# Design review of a nanobody against an AbiEi family antitoxin domain

This site asks a binder to cover exposed aromatic and aliphatic side chains while accommodating the arginines and polar backbone groups beside them. The target is a type IV toxin-antitoxin system AbiEi family antitoxin domain-containing protein from Micrococcaceae, and the binder is a 126-residue nanobody. Nothing here is measured: structures and binding outcomes alike are computed predictions.

Target sequence: MKVDTALALVDHRWPRQVVASTSDLAAAGLDSRVLTAAVQSGAVFRLRRGAYVRSSYWNTLTPCTAM

Starting nanobody: QVQLQESGGGLVAAGGSLRLSCAASGNIDPTYLIGWYRQAPGKERELVASILSDRLIRYADSVKGRFTISRDNAKNTVYLAMASLKPEDTAVYYCAAVNLSYYTSPHIGEKDYDYWGQGTQVTVSS

This is the structural model for those sequences.
Amino acid sequence: MKVDTALALVDHRWPRQVVASTSDLAAAGLDSRVLTAAVQSGAVFRLRRGAYVRSSYWNTLTPCTAM
Amino acid sequence: QVQLQESGGGLVAAGGSLRLSCAASGNIDPTYLIGWYRQAPGKERELVASILSDRLIRYADSVKGRFTISRDNAKNTVYLAMASLKPEDTAVYYCAAVNLSYYTSPHIGEKDYDYWGQGTQVTVSS
């Protein structure tokens, strides 16, 4: 699977959960091929077996800048 | 249910170092976001550093390069190594935790953390 295709699917189909399970992602159409490509590219982090988070979410999760 | 206990605070001269520990009584699965906050007298509590994993770490601009957060899952403990301490680092330091497995908001602030320690005082003398 092309990396650009996998990243587009992640961007459009990531479920509501900030940290998503393998089953949540599969139900959203993000299968193991998509996840493998996304993790290898750094767009998704695997926290442990069965738990994933988007790097784009992490970049906004804990803002440390003054308002 | 998680209980957090900070330790390692104290009095230190400017330029000195301290290492804070935050020990958790329950399992803190890798899906927990752990944050160190601090509150100086008369000021609002502010984020110092947060960690989700060894590769997912953020620091406040005021402490970057001087503070290092780390996590030891085997010991259920998060550390804050503080170096090059300044008088303006004087505060009560709190650790806080939230399980992101149940979280659906794109933003997390102080009010979103479910578990808080009692705090440990850090005093930096000039």

Numbering is sequential along each chain and follows no antibody scheme. All mutations are in the binder, and each variant is compared with the parent sequence, the best design up to that point.

1. L56P+I57R alters CDR2, where Leu56 rests against target Phe45 and Trp58, and Ile57 grazes that tryptophan. The predicted consequence is weakened binding. The model cannot place this variant reliably, but proline may distort the loop and sacrifice a hydrophobic contact.

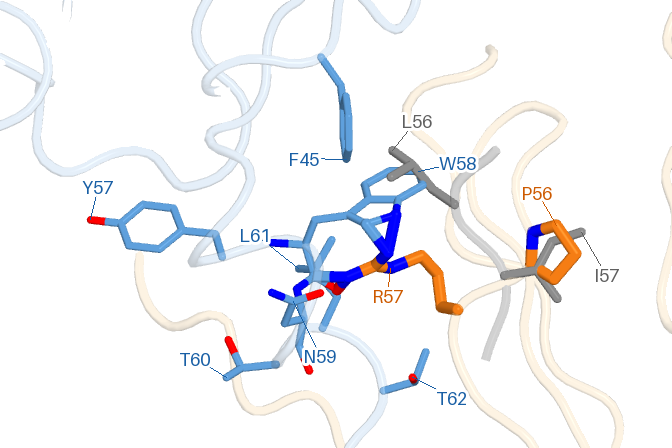
L56P+I57R is shown near target Phe45 and Trp58, with old side chains gray, new ones orange and target residues blue. Each close-up shows one of several predicted models, with close polar atoms joined by dashes; the description keeps to bonds found in a majority of the models.

2. L56S+Y113Q replaces the same leucine along with CDR3 Tyr113, which has no lasting target contact. Carrying both, the binder is expected to attach far less firmly. No dependable binding geometry emerges; serine is plausibly too small and polar to cover the target's aromatic rings.

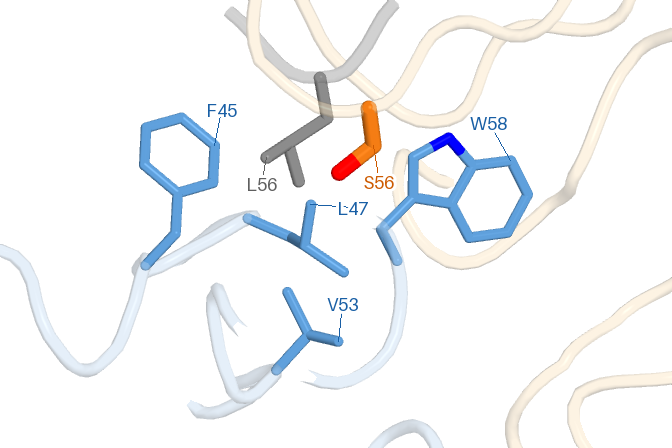
L56S is shown with target Phe45, Leu47, Val53 and Trp58.

3. T31M+R58N+T104Y changes all three CDRs. Thr31 meets target Val19, Thr104 meets target Arg16, and Arg58 lies against target Trp58 and Thr62 while hydrogen-bonding to the backbone of target Asn59. The change greatly decreases predicted affinity. With the complex poorly defined, no single mutation can be blamed.

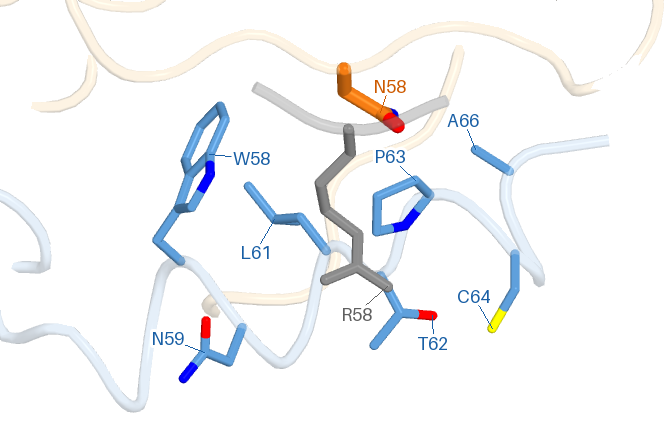
R58N is shown near target Trp58, Asn59 and Thr62.

4. R58K+Y59N replaces that CDR2 arginine and its neighbor Tyr59, which makes no persistent contact. The computed outcome is a gain in binding, and both mutations are carried forward. Lys58 lies against target Trp58 and Asn59 and hydrogen-bonds to their backbones, while binder Ser53 gains packing and a backbone-directed hydrogen bond at target Leu47. Lysine's compact ammonium group may suit the carbonyls near the end of the target helix, although Y59N could also contribute.

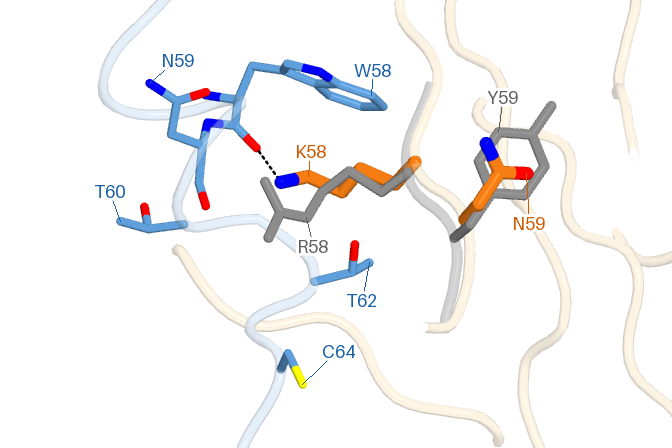
R58K+Y59N is shown near target Trp58, Asn59 and Thr62.

5. P30G+L56A trims CDR1 Pro30, which contacts target Arg48, and Leu56, which covers target Phe45 and Trp58. This form is predicted to perform far worse than the parent sequence. Its placement is uncertain, but reduced hydrophobic coverage and a looser CDR1 are both plausible causes.

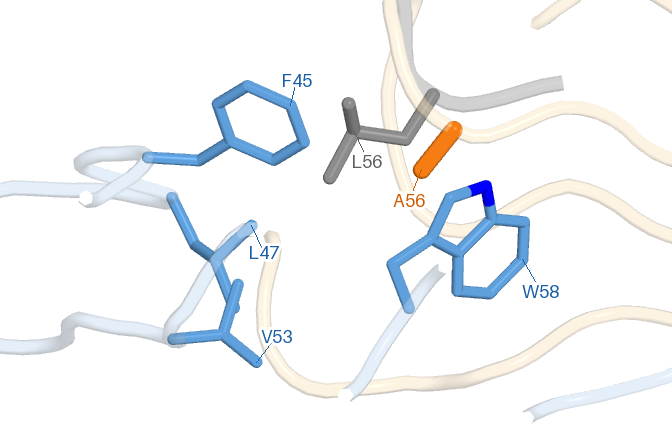
L56A is shown with target Phe45, Leu47, Val53 and Trp58.

6. P30E+I108L changes Pro30, beside target Arg48, and CDR3 Ile108, which touches target Leu61 and shares a backbone hydrogen bond with it. In summary, the prediction is a neutral change, and the parent sequence stays. Glu30 shifts to target Leu47, and Leu108 keeps the packing without the bond. Binder Ser53 disengages and Asp29 loses its packing on target Arg48, perhaps offset by binder Leu100 gaining contact with target Val18 and a backbone bond to Val19.

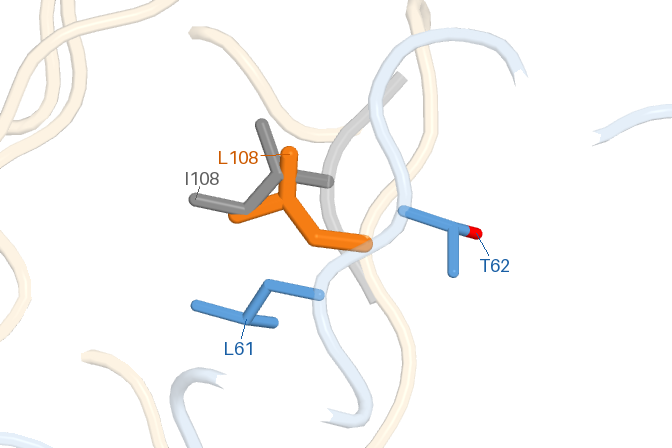
I108L is shown with target Leu61 and Thr62.

7. P30Y+P106S replaces Pro30 at target Arg48 and CDR3 Pro106, which skims target Thr60 and Leu61. The modelled consequence is greatly weakened binding. Tyr30 lies against target Leu47, and Ser106 remains peripheral. Binder Asp29 and Ser53 lose the same contacts as in the neutral variant 6, so those losses alone do not explain the result.

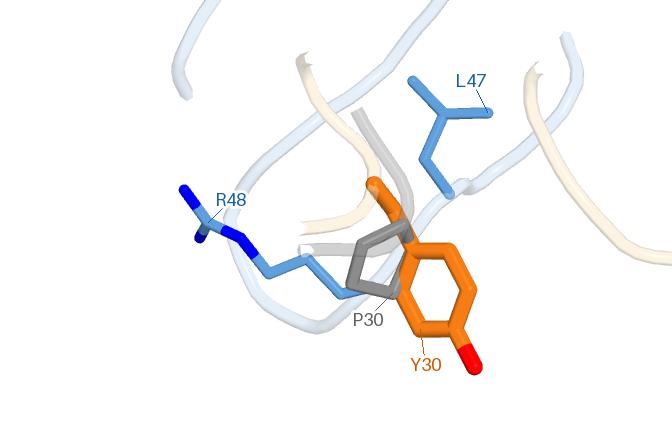
P30Y is shown with target Leu47 and Arg48.

8. T31D+S50D+L52M alters Thr31 at target Val19, CDR2 Ser50 at the fringe of target Trp58 and Thr62, and Leu52 against target Leu47 and Trp58. With these mutations, the binder is predicted to attach far less firmly. Met52 keeps the leucine's partners, and Asp50 hydrogen-bonds to target Thr62. Asp31 leaves the valine for a salt bridge with target Arg48, which binder Asp29 loses. Stripping water from the added carboxylates may cost more than their bonds repay.

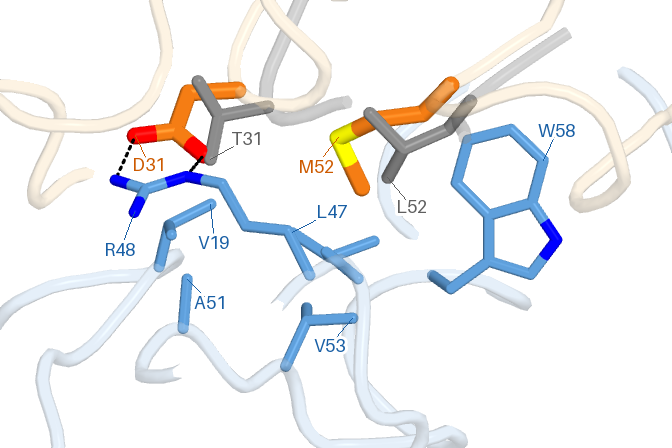
T31D+L52M is shown near target Val19, Leu47, Arg48 and Trp58.

9. L52V+I57F shortens Leu52, on target Leu47 and Trp58, and enlarges Ile57, which only brushes the tryptophan. The change decreases computed affinity. Val52 retains both partners, Phe57 reaches target Met67, and further contacts form near the target's C-terminus. Valine may fill the hydrophobic space less well, but the contacts offer no clear explanation.

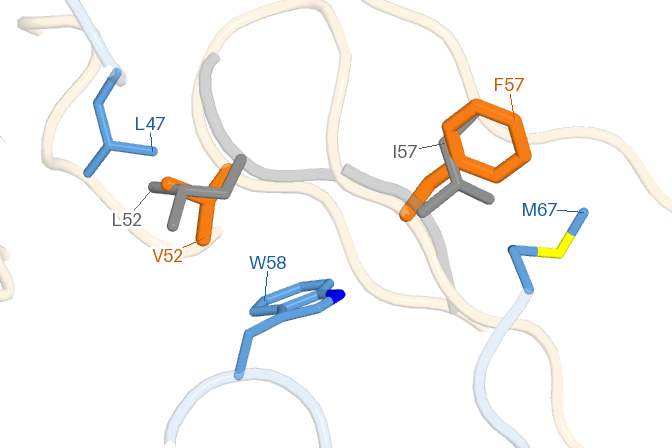
L52V+I57F is shown with target Leu47, Trp58 and Met67.

10. I57S+Y103E replaces the peripheral Ile57 and CDR3 Tyr103, whose backbone pairs with that of target Val18. The predicted outcome is a gain in binding, and this becomes the parent sequence. Both positions keep their contacts. Binder Leu100 adds packing on target Val18 and a backbone bond to Val19, and Pro106 settles against target Tyr57, while binder Leu33 loses its packing and Ser53 its hydrogen bond. Polar side chains may suit these lightly engaged positions and let CDR3 seat better.

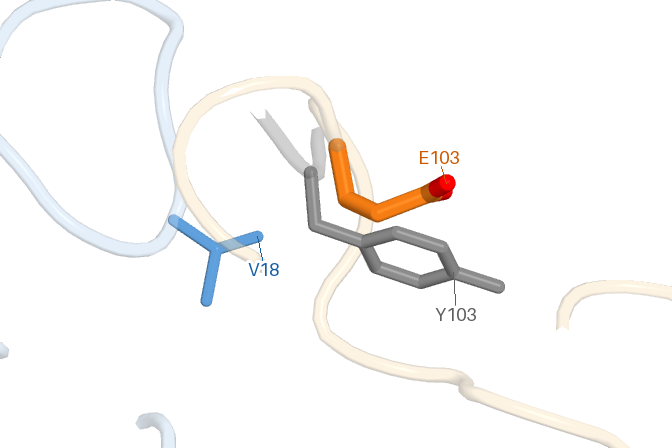
Y103E is shown with target Val18.

11. T104W+I108F puts aromatics into CDR3, where Thr104 contacts target Arg16 and Ile108 now only grazes target Leu61. This form is expected to perform worse than the parent sequence. Trp104 pairs backbones with target Arg16 and covers Val18 and Tyr57, while Phe108 meets target Leu61. Binder Pro106 loses its hold on that tyrosine, suggesting that the larger rings disturb an existing fit.

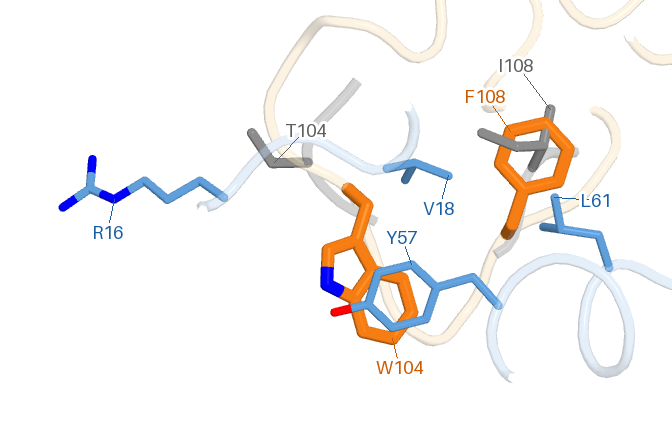
T104W+I108F is shown with target Arg16, Val18, Tyr57 and Leu61.

12. L56D+P106A removes Leu56 from target Phe45 and Trp58, and Pro106 from target Tyr57. The prediction amounts to a large setback. No trustworthy complex results, though a carboxylate is probably a poor match for the aromatic patch.

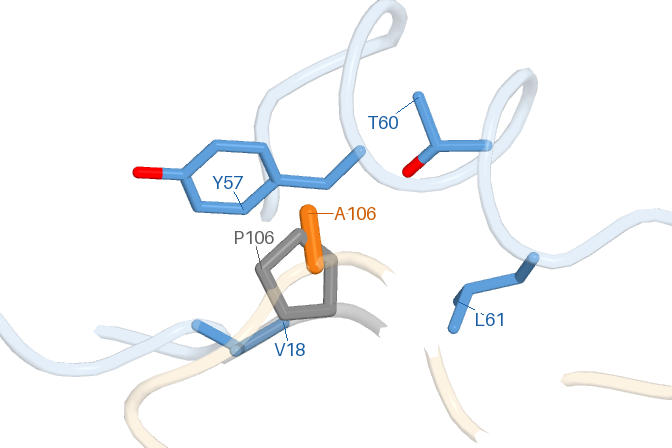
P106A is shown with target Val18, Tyr57, Thr60 and Leu61.

13. L56W+P106L places larger hydrophobic residues at those same aromatic contacts. The computed consequence is weakened binding. Trp56 extends its reach to target Val53 and Ser55, while Leu106 touches target Val18 and Tyr57 and pairs backbones with Leu61. These broader contacts do not explain the loss; crowding or reduced loop rigidity might.

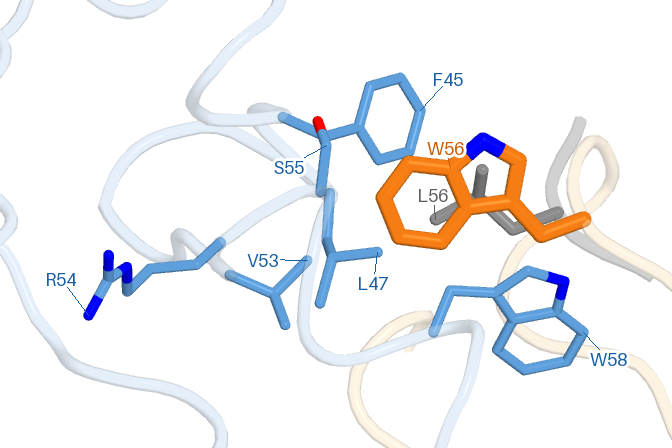
L56W is shown near target Phe45, Val53, Ser55 and Trp58.

14. P30A+N99D+D114A changes Pro30, now against target Leu47 and Arg48, and CDR3 Asn99 and Asp114, neither in sustained contact. Carrying these mutations, the binder is predicted to attach more firmly, and all are kept. Ala30 retains both partners, positions 99 and 114 stay off the target, and binder Asp29 loses packing on target Arg48 but keeps the salt bridge. The contacts do not account for the gain, which may arise from loop conformation.

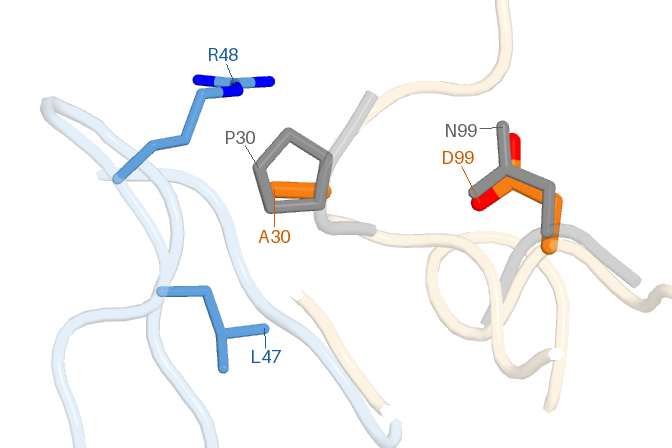
P30A+N99D is shown with target Leu47 and Arg48.

15. D29P+P106L replaces Asp29, the salt-bridge partner of target Arg48, and Pro106, now on target Tyr57 and Thr60. The change sharply decreases predicted affinity. Leu106 keeps both partners, but Pro29 hardly reaches the arginine, which instead bonds to the backbone of binder Ile28. Losing the charge pair is a likely cost, though P106L may share responsibility.

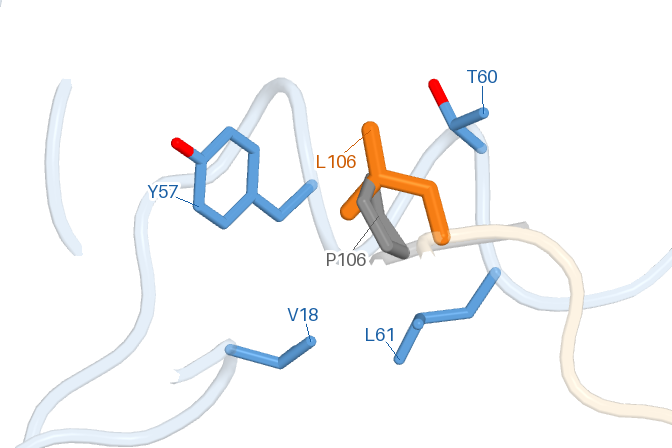
P106L is shown with target Val18, Tyr57, Thr60 and Leu61.

16. A30V+L33I+P106M alters Ala30 on target Leu47 and Arg48, CDR1 Leu33 at the edge of target Trp58 and Leu61, and Pro106 on target Tyr57 and Thr60. The modelled outcome is a large loss of binding. Val30 keeps its partners and Ile33 stays marginal, but Met106 loses target Thr60 and binder Lys58 trades target Thr62 for Cys64. Beta-branching in CDR1 or removal of the proline may unsettle the loops.

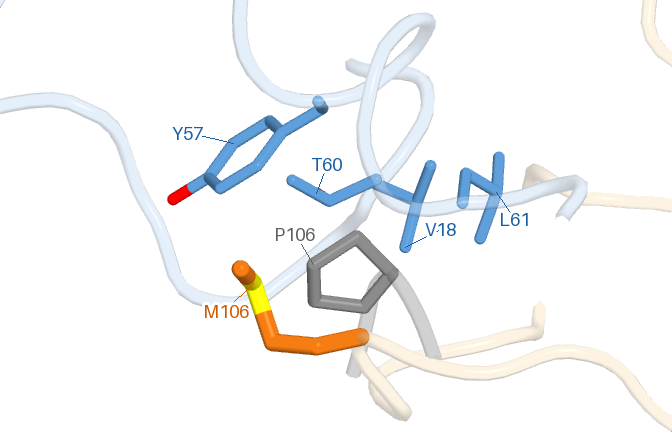
P106M is shown with target Val18, Tyr57, Thr60 and Leu61.

The best design is variant 14, which carries P30A+I57S+R58K+Y59N+N99D+Y103E+D114A. It is predicted to bind far better than the starting nanobody, and its interface is modelled with confidence.

Final sequence: QVQLQESGGGLVAAGGSLRLSCAASGNIDATYLIGWYRQAPGKERELVASILSDRLSKNADSVKGRFTISRDNAKNTVYLAMASLKPEDTAVYYCAAVDLSYETSPHIGEKDYAYWGQGTQVTVSS

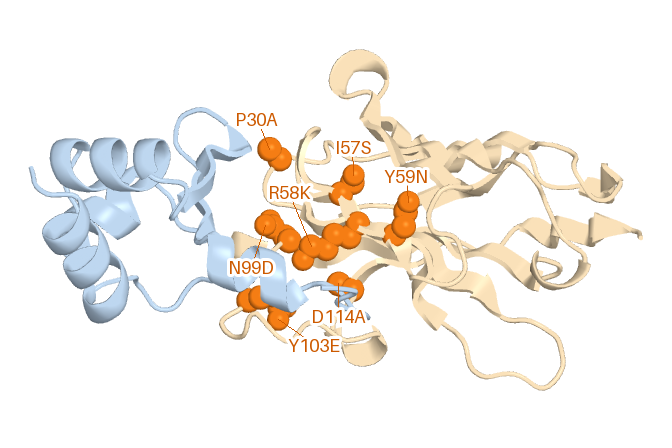
The final complex is shown with the target pale blue, the binder pale orange and side chains that differ from the start as orange spheres.

The predictions favor medium-sized aliphatic residues, binder Leu52 and Leu56, over the target patch of Phe45, Leu47 and Trp58, with binder Lys58 alongside. In CDR1 they favor an acidic Asp29 paired with target Arg48, a small Ala30, and Thr31 against target Val19. In CDR3, Leu100 and Glu103 supply backbone hydrogen bonds to target Val19 and Val18, Pro106 fits against target Tyr57 and Thr60, and Leu100 and Ile108 cover target Leu61. Polar residues are accommodated at binder positions 57, 59 and 103.

The predictions argue against replacing binder Leu52, Leu56 or Pro106, breaking the Asp29 salt bridge, adding acids at 31 and 50, or adding aromatics at 104 and 108. Because every variant combines mutations, these preferences remain inferences, and extra contacts alone are a poor guide to predicted binding.